Designing a minibinder for the ribonuclease P protein component

The target is the ribonuclease P protein component from Caulobacteraceae.

Target sequence: MTRIERLTSRPQFLAAAKGMSEARGGVVVQRRDRGDGDPLIGVGFTATRKVGGAVIRNRAKRRLREAARLLIPELGRPGSDYVLIARMGTVDRAWPRLLDDVKWALTRLATPRPPRPDAPVGPSASPAP

Starting binder sequence: EKEKEKEKENDKLAEKMEKKIEKLAKKAGVDLEPEFVDVEVDEDEDGEAWFNVYFEVKGVFFVAVYIGMDEDSEENKKLIADAIKRVKKALQ

All structures and binding effects described here come from computer prediction, not from experiment.

1. Q: With lysine in place of Ala90 in its second helix, is the binder predicted to be stronger or weaker than the reference, for now the starting design? A: Neither; it binds about equally. Neither side chain makes lasting contact with the target, and Ala90 stays.

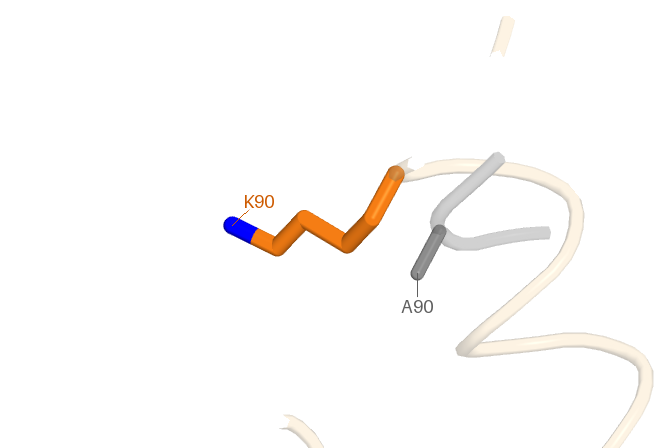
Lysine in place of Ala90, with no target residue near enough to draw; close-ups show old side chains gray, new ones orange and target residues blue. Dashes in these pictures mark polar contacts in a single prediction; a bond that most other predictions lack is treated as absent in the text.

2. Q: Does leucine in place of Ala64, on the binder's third strand, weaken or strengthen predicted binding? A: It weakens it. Alanine just brushes the target's Ala17 and Gln30, while leucine rests against target Ile85. The added bulk probably crowds this spot, and the reference keeps alanine.

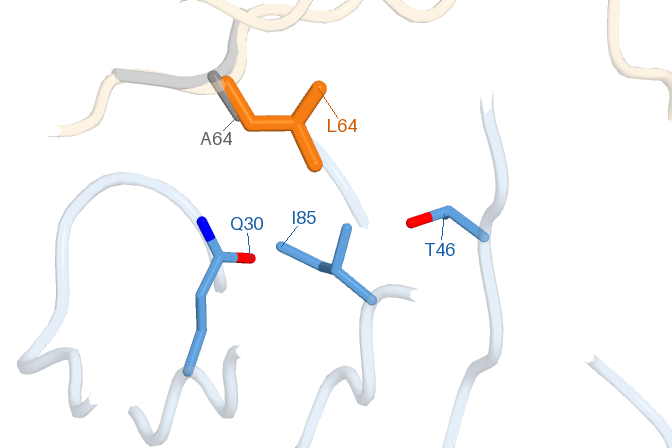
Leucine in place of Ala64, with target Gln30, Thr46 and Ile85.

3. Q: Is proline in place of Asp38, on the binder's first strand, a help or a hindrance to predicted binding? A: A severe hindrance. Aspartate lies along target Thr48, Arg49 and Lys50, hydrogen-bonding to the backbone of the last two. The variant cannot be placed reliably, perhaps because proline's ring distorts the strand, and it is discarded.

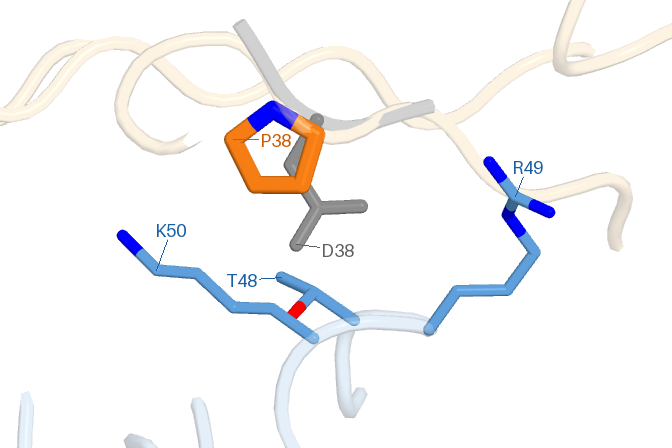
Proline in place of Asp38, with target Thr48, Arg49 and Lys50.

4. Q: How would you rate leucine in place of Phe62 (third strand) together with phenylalanine in place of Leu79 (second helix)? A: Harmful to predicted binding. Phe62 covers target Val28 and Ile85, but leucine loses hold of both, although the binder's Phe61 now meets Val28. Position 79 touches target Leu14 either way. The lost aromatic cover is a plausible cause, though untested alone, and both replacements are dropped.

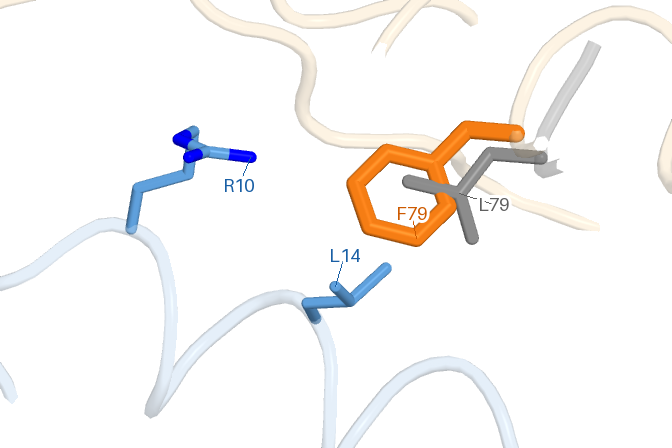
Phenylalanine in place of Leu79, with target Arg10 and Leu14.

5. Q: Do glutamate in place of Val39 (first strand) and isoleucine in place of Glu75 (second helix) make a stronger or a weaker binder? A: A much weaker one, by prediction. In the reference, Val39's backbone hydrogen-bonds to target Arg49, and Glu75 forms a salt bridge with target Arg10, which isoleucine cannot do. No dependable complex emerges, either replacement could be responsible, and neither is kept.

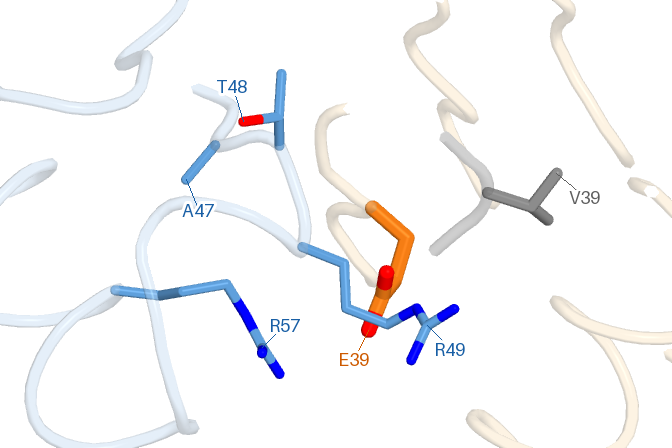
Glutamate in place of Val39, overlaid on the earlier design's pose, with target Ala47, Thr48, Arg49 and Arg57.

6. Q: Does leucine in place of Tyr54, on the binder's second strand, weaken or strengthen predicted binding? A: It strengthens it greatly. Tyrosine hydrogen-bonds to target Thr46 and touches Thr48 and Ile85; leucine keeps only Ile85. The binder's Glu40 now settles against target Ala47 and Thr48, and its Asn52 against Thr46, suggesting that the smaller side chain allows a closer fit. The gain comes despite lost links from binder Val39, Glu56 and Phe62 to target Arg49, Arg87 and Ile85, respectively. This variant becomes the reference.

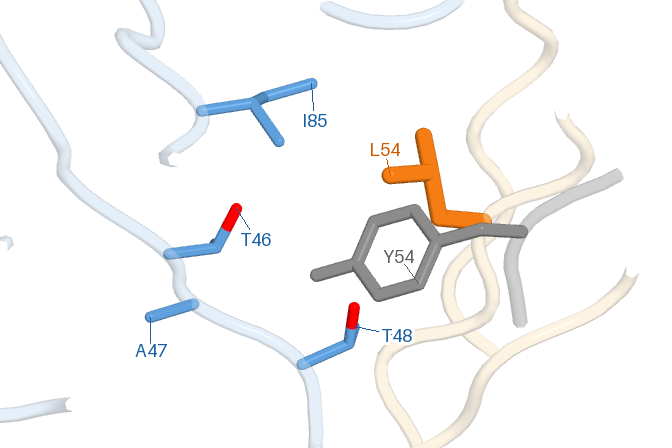
Leucine in place of Tyr54, with target Thr46, Ala47, Thr48 and Ile85.

7. Q: On this reference, what is your verdict on lysine in place of Ala90: help, hindrance or neither? A: A predicted hindrance. Position 90 still has no lasting partner, so its own contacts do not explain the result. A backbone hydrogen bond from binder Gly59 to target Arg87 disappears, hinting at an indirect effect. Alanine stays.

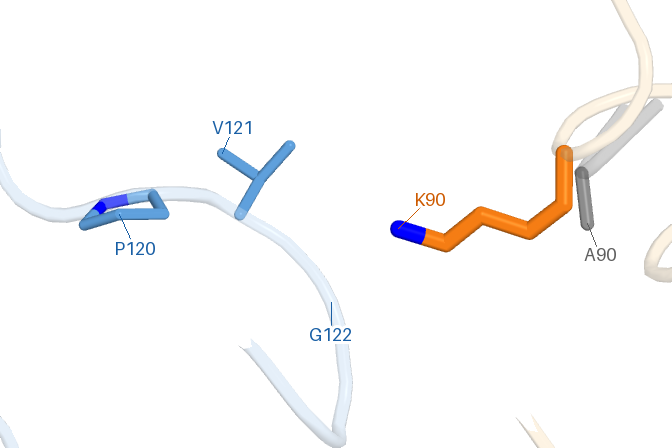
Lysine in place of Ala90, with target Pro120, Val121 and Gly122.

8. Q: How does serine in place of Ala64 rate for predicted binding? A: Neutral, most likely. Alanine grazes target Ala17, Gln30 and Ile85. Serine hydrogen-bonds to Gln30, and binder Tyr66 picks up target Thr46, without net benefit. Set beside leucine's result, this suggests that small size matters more here than polarity. The reference is unchanged.

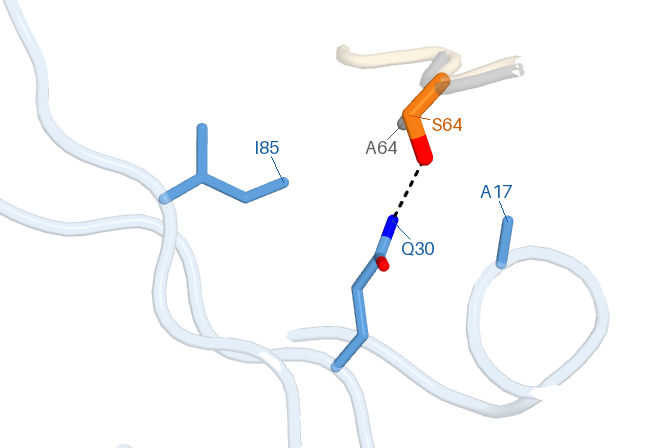
Serine in place of Ala64, with target Ala17, Gln30 and Ile85.

9. Q: With glycine in place of Val37, leucine in place of Asp38 and glutamate in place of Val39, all on the first strand, is the binder stronger or weaker? A: Far weaker, as modelled. The binder shifts position, and Leu38 retains none of aspartate's hold on target Thr48 through Lys50. Position 37 still only skims the target, while Glu39 trades light contact with Thr48 and Arg49 for bonds to target Thr46 and Lys61. Binder Glu40 leaves Ala47 and Thr48 as Glu35 moves onto Thr48 and Lys50. The strand appears to slip out of alignment, and the set is rejected.

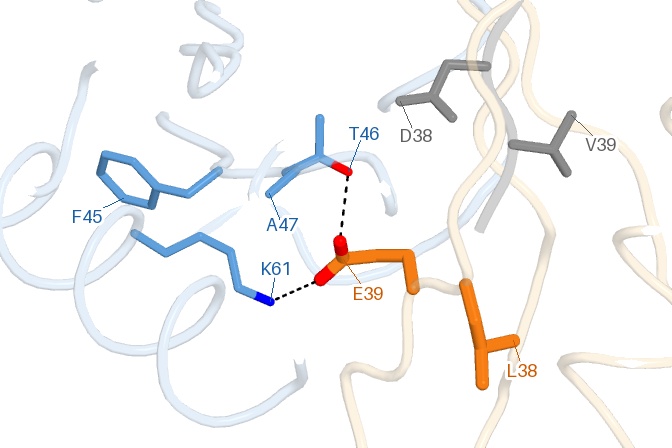
Leucine in place of Asp38 and glutamate in place of Val39, the old binder overlaid on the new pose, with target Phe45, Thr46, Ala47 and Lys61.

10. Q: Does valine in place of Ala14, in the binder's first helix, weaken or strengthen computed binding? A: It weakens it. Both side chains only graze target Arg49, but the surroundings rearrange. Binder Glu7 and Asp11 gain salt bridges to Arg49 (Glu7 to Arg57 too), while Glu18 loses its own and Glu40 lets go of target Ala47. The branched side chain may nudge Arg49 out of position. Ala14 remains.

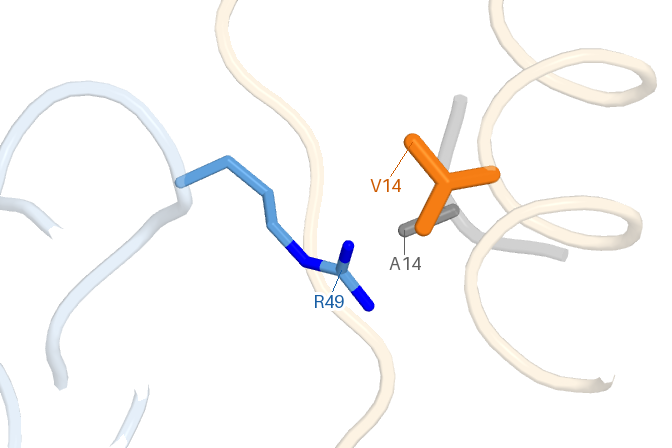
Valine in place of Ala14, with target Arg49.

11. Q: Help or hindrance: asparagine in place of both Glu7 (first helix) and Asp38, with lysine in place of Glu40 (first strand)? A: A major hindrance to predicted binding. In the reference, Glu7 touches target Ala54, Asp38 grips Thr48 through Lys50, and Glu40 pairs with Arg57. The variant finds no convincing pose, possibly because it removes negative charge and adds positive beside a basic surface. None of these is carried forward.

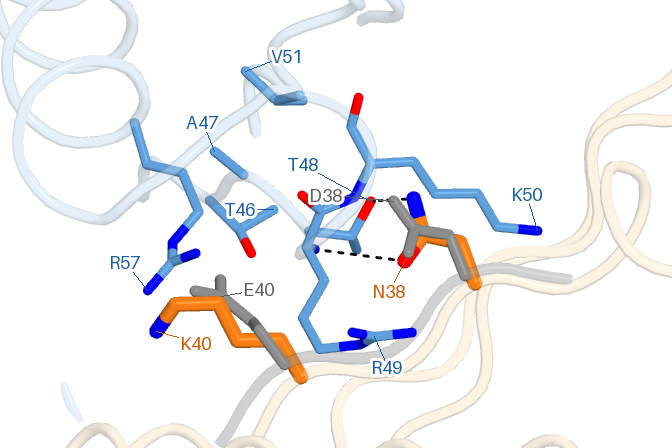
Asparagine in place of Asp38 and lysine in place of Glu40, with target Thr46 through Val51 and Arg57.

12. Q: How would you rate alanine in place of Val39 with asparagine in place of Glu40? A: Beneficial to predicted binding. Where valine only brushes the target, Ala39 makes a backbone-to-backbone hydrogen bond with Arg49. Asn40 gives up the Arg57 salt bridge but keeps Thr48 contact and a hydrogen bond to Ala47's backbone. Binder Asp11, Asp44 and Glu56 also engage target Arg49, Ser9 and Arg87, respectively. Shorter side chains may seat the strand better, and the pair enters the reference.

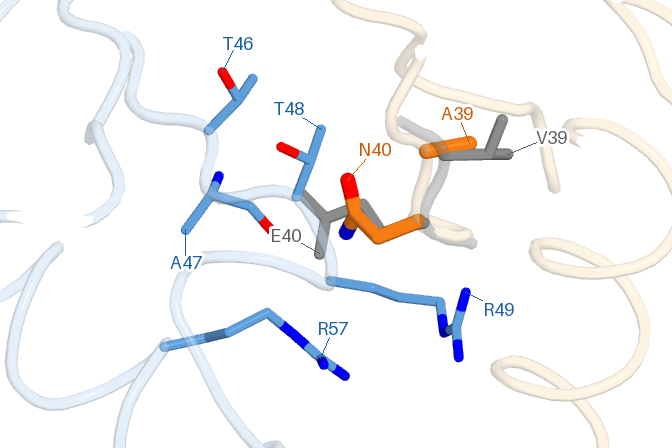
Asparagine in place of Glu40 and alanine in place of Val39, with target Thr46 through Arg49 and Arg57.

13. Q: Do glutamates in place of the binder's loop residues Phe36 and Gly68, plus tyrosine in place of Asp38, give a stronger or a weaker binder? A: A stronger one, by prediction. Position 36 loses its faint touch on target Lys50. Tyr38 forgoes aspartate's hydrogen bonds but lies against Arg49 and Lys50, whose long side chains suit an aromatic ring. Glu68 forms a salt bridge with target Arg10, which glycine hardly reaches. Binder Glu18 leans on Arg49 and Glu56 pairs with Lys50, while Asp44 leaves Ser9. The credit cannot be divided, and all three join the reference.

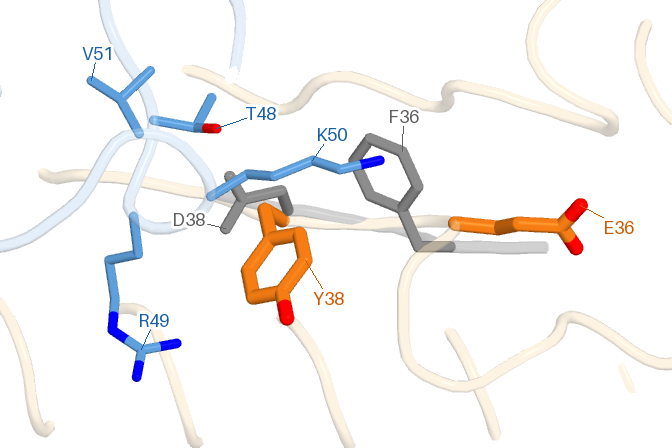
Tyrosine in place of Asp38 and glutamate in place of Phe36, with target Thr48 through Val51.

14. Q: Do aspartate in place of Tyr38 and methionine in place of Glu68 weaken or strengthen predicted binding? A: They weaken it. Asp38 recovers its hydrogen bonds to target Thr48, Arg49 and Lys50, but binder Glu18 no longer leans on Arg49. Methionine touches target Arg10 without the charge for a salt bridge. Either loss could matter, and the reference stands.

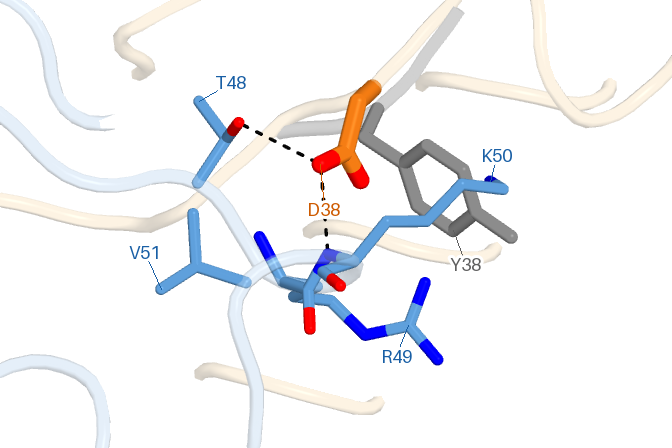
Aspartate in place of Tyr38, with target Thr48 through Val51.

15. Q: What is your verdict on tyrosine in place of Asp11, in the binder's first helix? A: A hindrance to modelled binding. Aspartate touches target Arg49 and pairs with Arg57; tyrosine touches and hydrogen-bonds to Arg49 but gives up the salt bridge. Binder Asn40 swings from Ala47 to Arg57, Asn52 leaves Thr46, and Glu18 eases off Arg49. A compact acid seems to fit better between these arginines, so Asp11 stays.

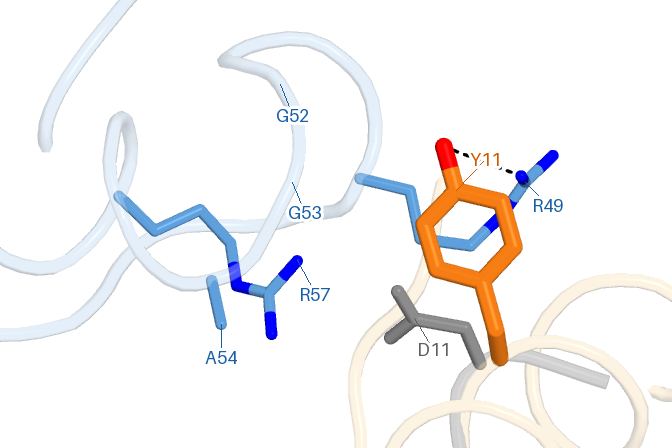
Tyrosine in place of Asp11, with target Arg49, Gly52, Gly53, Ala54 and Arg57.

16. Q: How would you rate aspartate in place of Tyr38, combined in the second helix with glutamate in place of Lys78 and lysine in place of Ala90? A: Harmful to predicted binding. Asp38 regains its hydrogen bonds and pairs with target Lys50, but binder Glu56 loses that partner and Glu18 loosens from Arg49. Positions 78 and 90 make no lasting contact before or after. Since Lys90 alone hurts in trial 7, aspartate cannot be singled out. All three are dropped.

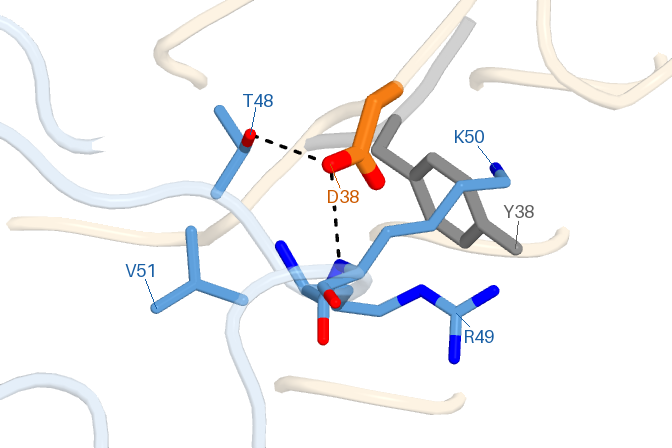
Aspartate in place of Tyr38, with target Thr48 through Val51.

17. Q: With arginine in place of Glu15 and aspartate in place of Glu18 (first helix), and lysine in place of Glu56 (second strand), is the binder stronger or weaker? A: Predicted to be far weaker. Glu15 and Glu18 flank target Arg49, Glu18 through a salt bridge, and Glu56 pairs with target Lys50 and Arg87. The variant has no trustworthy pose, plausibly because the new positive charges repel those partners. It is discarded.

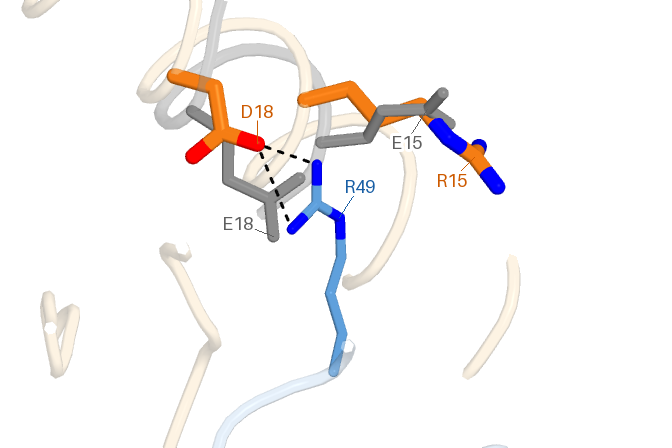
Aspartate in place of Glu18 and arginine in place of Glu15, with target Arg49.

The best design comes from trial 13. It carries Glu36, Tyr38, Ala39, Asn40, Leu54 and Glu68, has a confidently modelled interface, and is predicted to bind far better than the starting design.

Final binder sequence: EKEKEKEKENDKLAEKMEKKIEKLAKKAGVDLEPEEVYANVDEDEDGEAWFNVLFEVKGVFFVAVYIEMDEDSEENKKLIADAIKRVKKALQ

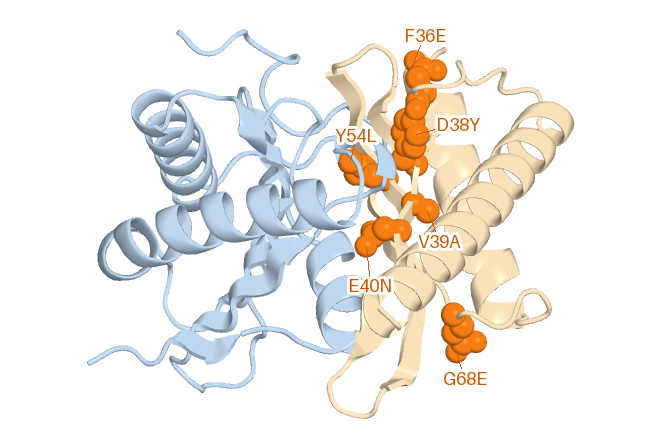
The final complex, with the target pale blue, the binder pale orange and side chains that differ from the start as orange spheres.

Against this target, the predictions favor a binder strand running along target Ala47 through Lys50, with Tyr38 against the basic side chains and short residues at 39 and 40 making hydrogen bonds to the target backbone. They favor acids around the target's positive charges: binder Asp11 for Arg57, Glu15 and Glu18 for Arg49, Glu56 for Lys50 and Arg87, and Glu68 and Glu75 for Arg10. Much of this rests on combined replacements.

The clearest single gain is leucine at binder position 54, against target Ile85. The favored design also keeps nonpolar cover: Trp50 and Tyr66 at target Phe13, Leu79 at Leu14, and Phe62 at Val28. The predictions argue against proline at 38, extra bulk at 11, 14 or 64, lysine at 90 alongside Leu54, and sets of replacements that turn interface acids into positive charges.